# Mutating a nanobody against an archaeal glutaredoxin domain

The target was a glutaredoxin domain-containing protein from Archaea.

Target sequence: MSKILMYGTPTCGDCILAKQVFAEKNVDYDYIDISNDEDATKKAIELNNGMRRIPVIVFEDHSILVEPNREELLAKLG

Starting nanobody (both chains numbered sequentially): QVQLQESGGGLVQPGGSLRLSCAASGSSISDKSMGWYRQAPGKQRELVAAITSRGRLNYADSVKGRFTISRDNAKNTVYLQMNSLKPEDTAVYYCTAIDFRRKVMYWGQGTQVTVSS

A model of the two together, with the target as the first chain:
Amino acid sequence: MSKILMYGTPTCGDCILAKQVFAEKNVDYDYIDISNDEDATKKAIELNNGMRRIPVIVFEDHSILVEPNREELLAKLG
Amino acid sequence: QVQLQESGGGLVQPGGSLRLSCAASGSSISDKSMGWYRQAPGKQRELVAAITSRGRLNYADSVKGRFTISRDNAKNTVYLQMNSLKPEDTAVYYCTAIDFRRKVMYWGQGTQVTVSS
């Protein structure tokens, strides 16, 4: 039972990639659209050491992936 | 909604030990993933250790074998036992909690750990 938070926007290509990989692996996640959400944007920036890069993906074990490619995502999901 | 208060930091010699505590208030930690991050001056904040609500552990490679995270849900408290401390462990240590129901990550204000020869 995986718990995942993804901060991103609907038009972000790396966000779309991440959603596709999660769908392929039948992995459930909570999506947080930062487009018009100042608090969510601040949290995504804080999680990435002050840099605004998306997606930011937080896993239950507190590990974080930022702008991951397909290989990085697959490796994390096992 | 959850307030996190760290304690137990201080000055210690290399090779020494410290135990950090993180007391939570406002809501139970029993259903939350708890963790410790640290940040040295001029460095990026990094994950140190995490413990999920079901007890699954995650440690940074740099602390494996030296640090132990644990939780006591009855006391609403998380601990970080730090052994064999090195100057490289000098940092402000932050307690964190992830609440996946509310989609929120909480942070404490931090406690300073200084390891100096």
């Amino acid at each position: 039972m995986s718990k995942i938070l993804m901060y991103g926007t609907p038009t972000c290509g790396d966000c779309i990639l991440a959603k596709q990989v999660f769908a392929e692996k039948n992995v459930d996640y909570d999506y947080i659209d930062i487009s018009n959400d100042e608090d969510a944007t601040k949290k995504a920036i804080e999680l990435n050491n002050g840099m605004r890069r998306i997606p930011v993906i937080v896993f239950e074990d507190h590990s974080i992936l930022v702008e991951p490619n397909r290989e990085e995502l697959l490796a994390k999901l096992g | 909604q959850v307030q996190l208060q760290e304690s137990g930091g201080g000055l210690v010699q290399p090779g020494g030990s410290l135990r950090l505590s993180c007391a939570a208030s406002g809501s139970s930690i029993s259903d939350k993933s708890m963790g410790w991050y640290r940040q040295a001056p001029g460095k990026q904040r990094e994950l140190v250790a995490a413990i999920t609500s079901r007890g699954r552990l995650n440690y940074a490679d740099s602390v494996k074998g030296r640090f132990t995270i644990s939780r006591d849900n009855a006391k609403n408290t998380v601990y970080l036992q730090m052994n064999s401390l090195k100057p490289e462990d000098t940092a402000v240590y932050y307690c964190t909690a992830i609440d996946f129901r509310r989609k929120v990550m909480y942070w404490g204000q931090g406690t300073q750990v200084t390891v100096s020869s």

All structures and binding outcomes below were predicted by computation, and none was measured in an assay.

## 1. Phe100Asn

The starting nanobody served as the template, the best design so far. Its Phe100, in CDR3, rested against the target's Lys3, Ile4, Leu5 and Glu60. With Phe100Asn, predicted binding was weaker. The mutant could not be placed reliably on the target, perhaps because a small polar amide cannot cover the surface that the ring did.

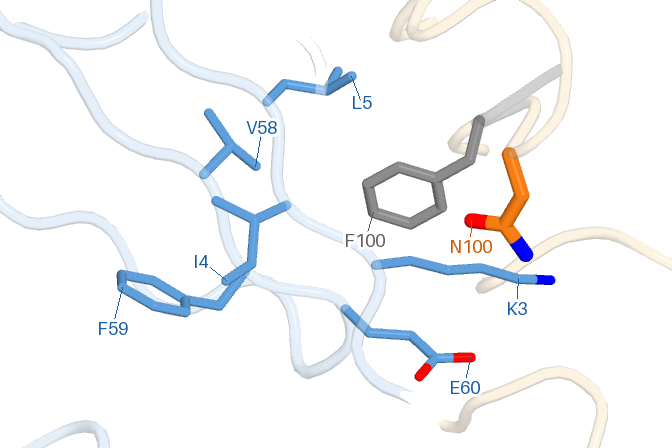
Phe100Asn laid onto the template's pose near target Lys3, Ile4, Leu5 and Glu60, with the old side chain gray, the new one orange and target residues blue. The close-ups each come from a single predicted structure, whose polar contacts are dashed; the text follows the consensus of the predictions, so the two can differ.

## 2. Ser30Ile

Ser30Ile replaced a CDR1 serine that had no lasting contact with the target. Predicted affinity was essentially unchanged, and the template stayed. The isoleucine found no partner either, so its extra hydrophobic surface probably went unused.

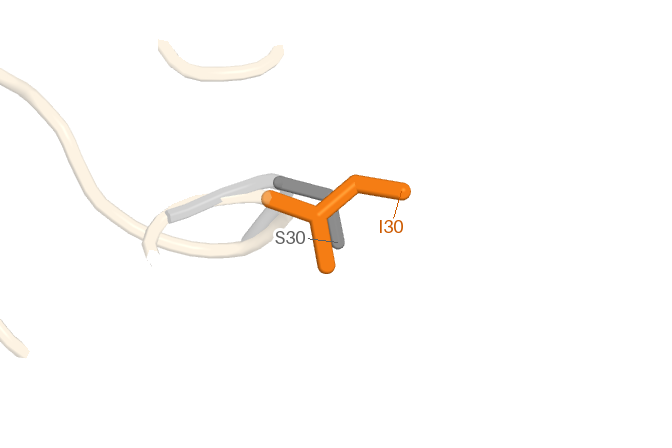
Ser30Ile, with no target residue near enough to draw.

## 3. Val104Asp

Val104, in CDR3, only grazed Lys43 on a target helix. Val104Asp was predicted to improve binding and became the template. The aspartate lay against Lys43 and formed a salt bridge with it. That charge pairing likely outweighed a lost contact between the nanobody's Lys103 and target Leu5.

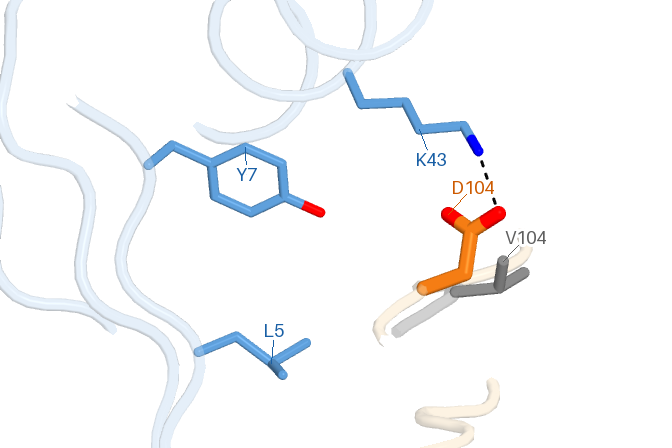
Val104Asp beside target Leu5, Tyr7 and Lys43.

## 4. Thr52Asp

Thr52Asp changed a CDR2 residue that leaned on the target's Glu60. Predicted binding held about level, so the mutation was not kept. Asp52 still touched Glu60, bringing like charges together. Any repulsion may have been offset elsewhere: the nanobody's Arg45 gained hydrogen bonds to target Asn49 and the Glu46 backbone, and Lys103 regained its contact with Leu5.

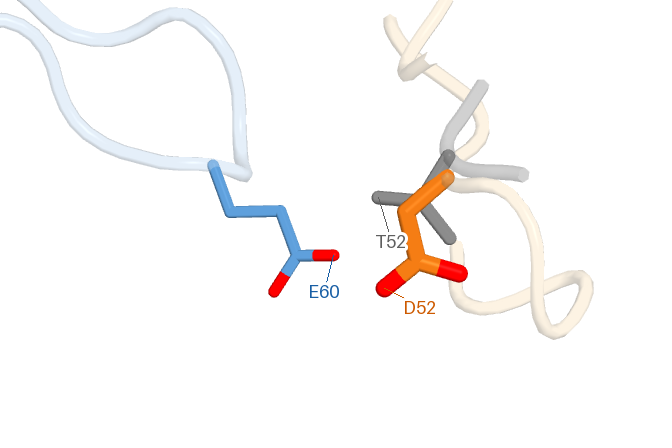
Thr52Asp next to target Glu60.

## 5. Ala50Gln

Ala50, also in CDR2, sat against His62 on a target strand. With Ala50Gln, predicted affinity decreased sharply, and no dependable binding pose emerged. A methyl group fitted beside the histidine, but the much longer glutamine probably had no room.

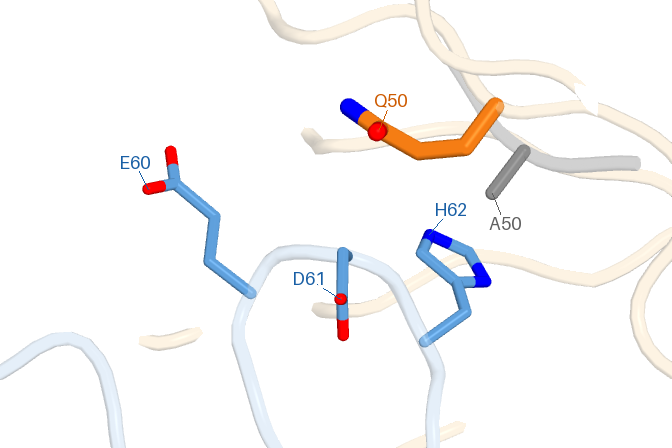
Ala50Gln with target Glu60, Asp61 and His62.

## 6. Phe100Ile

In the current template, the nanobody's Phe100 covered target residues Met1 through Leu5, along with Glu60. Phe100Ile was predicted to impair binding severely. As with asparagine, the placement of the mutant was uncertain. Hydrophobicity alone therefore seemed insufficient, suggesting that the broad, flat shape of the ring mattered.

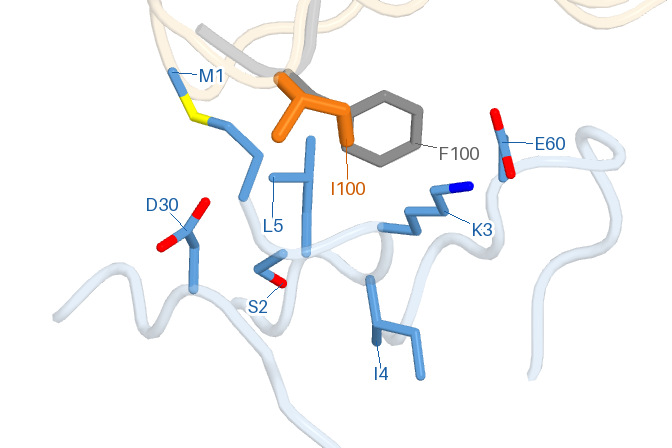
Phe100Ile near target Met1 through Leu5, Asp30 and Glu60.

## 7. Ser33Ala

Ser33, in CDR1, touched target Glu60 and hydrogen-bonded to its backbone, while its own backbone bonded to His62. Ser33Ala lowered predicted affinity. Alanine kept the Glu60 contact and the His62 bond but lacked the hydroxyl for the bond to Glu60. The cost may have come from leaving a nonpolar methyl against a polar site.

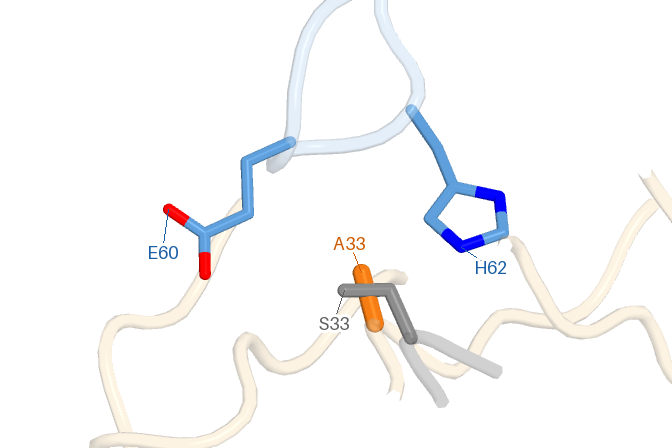
Ser33Ala beside target Glu60 and His62.

## 8. Ile98Leu

Ile98Leu swapped isomers at a CDR3 position in contact with the target's His62. Predicted binding was about the same, and the template retained isoleucine. Leucine reached Val58 and Glu60 as well as His62, but the wider reach brought no clear gain. Either aliphatic shape seemed to fit.

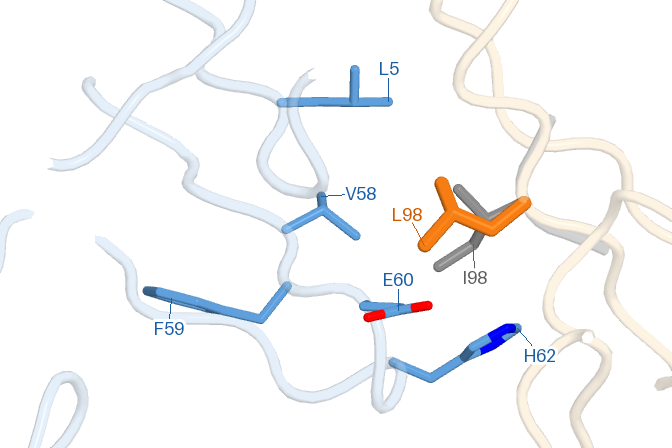
Ile98Leu among target Leu5, Val58, Phe59, Glu60 and His62.

## 9. Thr96Asn

Thr96, in CDR3, made a hydrogen bond to target His62. Thr96Asn left predicted affinity roughly where it was and was not adopted. Asparagine touched the histidine without that bond, while the nanobody's Tyr37 switched its hydrogen bond from the His62 backbone to the side chain. Smaller shifts occurred around the nanobody's Asp104 and Met105. The threonine's bond appeared to be replaceable.

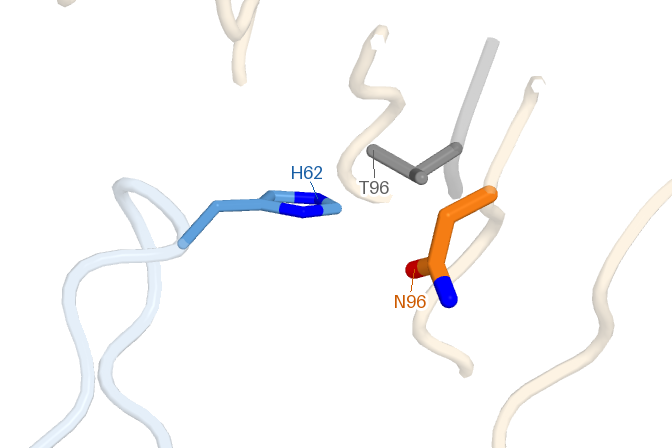
Thr96Asn next to target His62.

## 10. Ser33Gly

Ser33Gly removed the CDR1 side chain that touched target Glu60 and bonded to its backbone. Predicted binding hardly moved, and serine stayed in the template. Glycine kept only the backbone bond to His62. Elsewhere the nanobody gained a backbone bond from Asp31 to target Lys3 but lost others, including the salt bridge from Lys103 to target Asp30.

Since glycine also lacks a hydroxyl, that loss alone could not explain the alanine result. Glycine may have allowed a compensating adjustment that alanine did not.

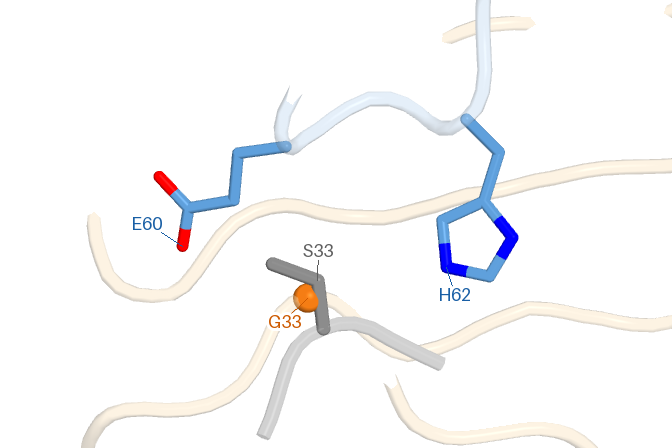
Ser33Gly beside target Glu60 and His62.

## 11. Met105Val

Met105, in CDR3, lay against Leu47 on the target helix. With Met105Val, predicted affinity increased, and the template now carried Val104Asp/Met105Val. Valine preserved the Leu47 contact, while the nanobody's Tyr37 settled against His62 and its Arg45 bonded to the target's Glu46 backbone. A shorter, less flexible side chain may have let the surfaces fit more closely.

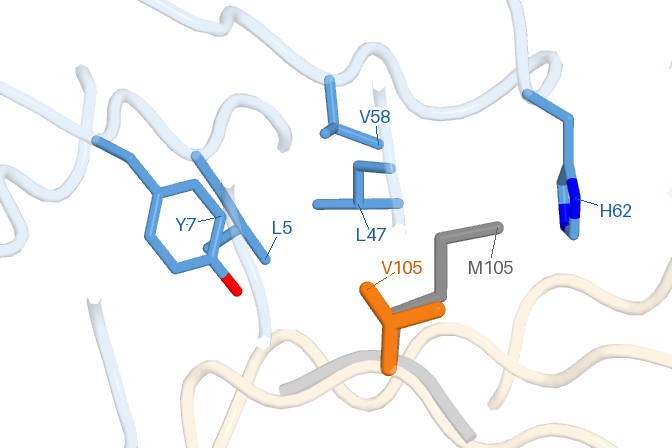
Met105Val with target Leu5, Tyr7, Leu47, Val58 and His62.

## 12. Lys103Ile

Lys103, in CDR3, touched target Leu5 and formed a salt bridge with target Asp30. Lys103Ile was predicted to impair binding. Isoleucine contacted Asp30 and Ile32 but could not pair with the charge, a likely reason for the decline. The nanobody also lost the side-chain bonds from Ser33 and Thr96 to His62, and the contact between Val105 and Leu47.

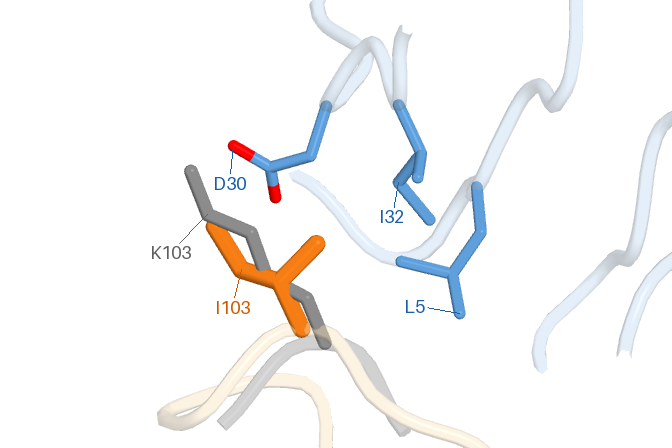
Lys103Ile near target Leu5, Asp30 and Ile32.

## 13. Asp104Val

Asp104Val restored the original residue in place of the aspartate that paired with target Lys43. Predicted binding was weaker, so aspartate remained. Valine only brushed the target's Leu5 and Lys43, with no salt bridge. This mirrored mutant 3 and supported the value of the charge pair, now with Val105 alongside.

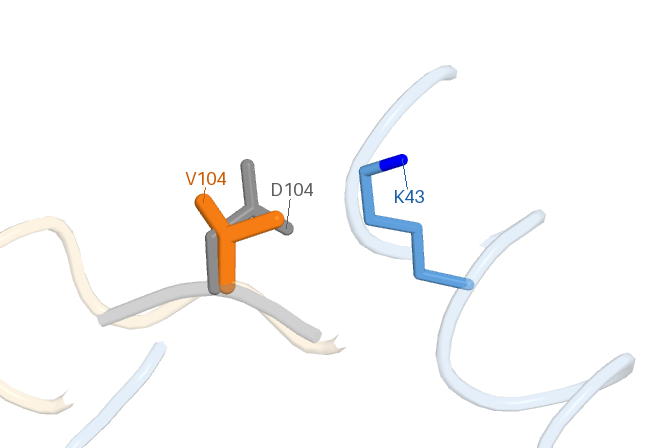
Asp104Val next to target Lys43.

## 14. Thr96Leu

Thr96Leu put a hydrophobic side chain where the nanobody's threonine hydrogen-bonded to target His62. Predicted affinity was much higher, and the mutation joined the template. Leucine rested against the histidine, the nanobody's Tyr37 gained a bond to the His62 side chain, and Val105 reached target Lys43. Asp104 also came near the like-charged target Asp39.

Asparagine had produced a similar Tyr37 bond on an earlier template without any benefit. The gain therefore more likely came from leucine's nonpolar bulk fitting against the histidine ring.

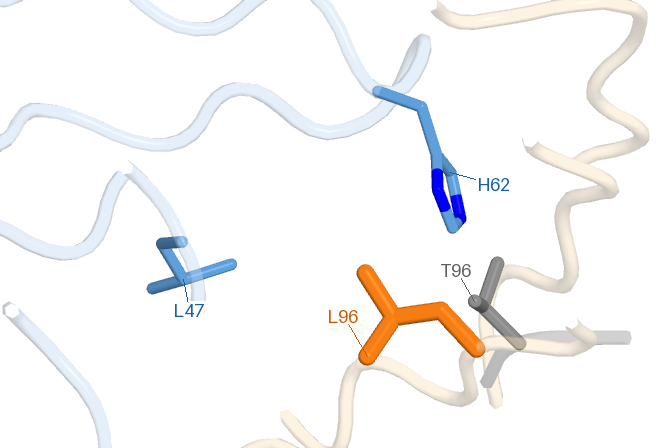
Thr96Leu beside target Leu47 and His62.

## 15. Ile98Phe

The nanobody's Ile98 now touched both Val58 and His62 of the target. With Ile98Phe, predicted binding was far weaker. The ring kept both partners and added Leu47, so the contacts alone did not explain the drop. Given that leucine had been tolerated, the larger, rigid ring may have crowded the site.

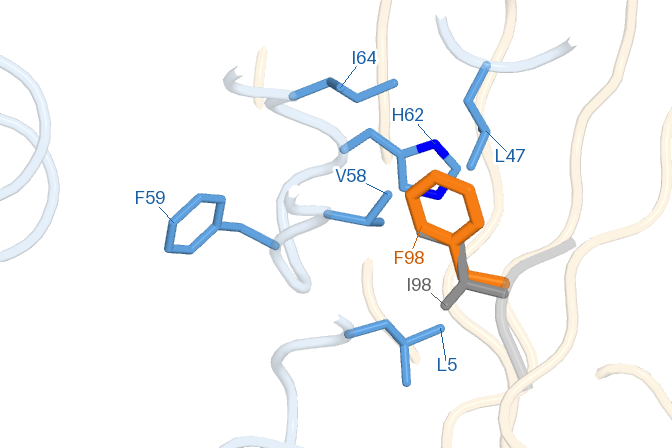
Ile98Phe among target Leu5, Leu47, Val58, Phe59, His62 and Ile64.

## 16. Asp104Tyr

The nanobody's Asp104 formed its salt bridge with target Lys43 while sitting close to target Asp39. Asp104Tyr caused a large decrease in predicted affinity. Tyrosine removed the like-charge pairing and hydrogen-bonded to both residues, but gave up the salt bridge. The nanobody's Met34, Ile98 and Val105 also lost contacts with His62, Val58 and Leu47, respectively. Neutral hydrogen bonds apparently could not replace the charge, and the added bulk may have disturbed the neighbors.

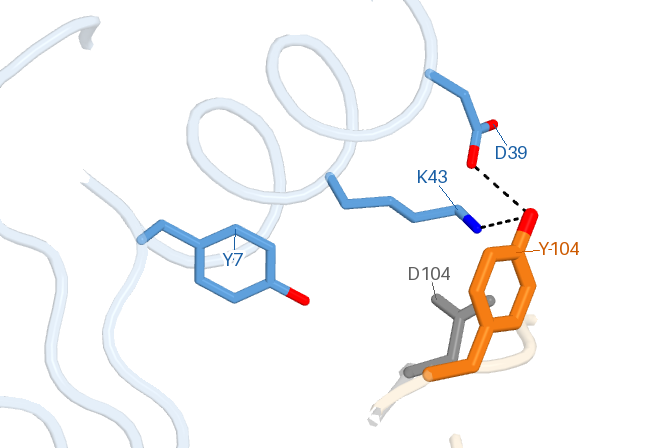
Asp104Tyr with target Tyr7, Asp39 and Lys43.

## 17. Gly35Val

Gly35, in CDR1, made a backbone hydrogen bond to target His62. Gly35Val was predicted to impair binding greatly, and the template was kept. No trustworthy pose was found for the mutant. A branched side chain probably took up space that the histidine needed.

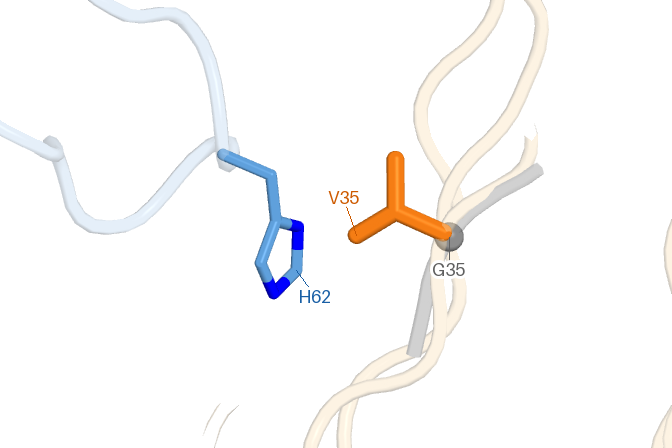
Gly35Val next to target His62.

## The final design and what the target wants

The best design overall was Thr96Leu/Val104Asp/Met105Val. Its predicted binding was far stronger than that of the starting nanobody, and its interface was modelled with confidence.

Final sequence: QVQLQESGGGLVQPGGSLRLSCAASGSSISDKSMGWYRQAPGKQRELVAAITSRGRLNYADSVKGRFTISRDNAKNTVYLQMNSLKPEDTAVYYCLAIDFRRKDVYWGQGTQVTVSS

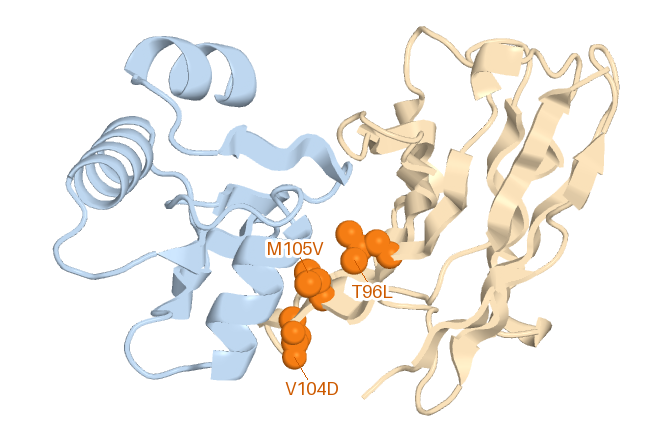
The final complex, with the target pale blue, the nanobody pale orange and the mutated side chains as orange spheres.

The predictions favored a close fit around the target's His62. On the nanobody, that meant leucine at 96, isoleucine or leucine at 98, and small residues at 35 and 50. Tyr37 and the backbone of residues 33 to 35 supplied hydrogen bonds to the histidine, and position 33 accepted serine or glycine better than alanine.

Around that center, the predictions favored phenylalanine at 100 over the target's N-terminal residues, and a compact valine at 105 against target Leu47. They also favored complementary charges, with Lys103 facing target Asp30 and Asp104 facing target Lys43.

The changes to avoid, by these predictions, were added bulk at 35, 50 or 98, loss of the ring at 100, and removal of either charge. Extra contacts alone did not ensure higher predicted affinity, and the gains came where a side chain appeared to match its partner in both size and chemistry.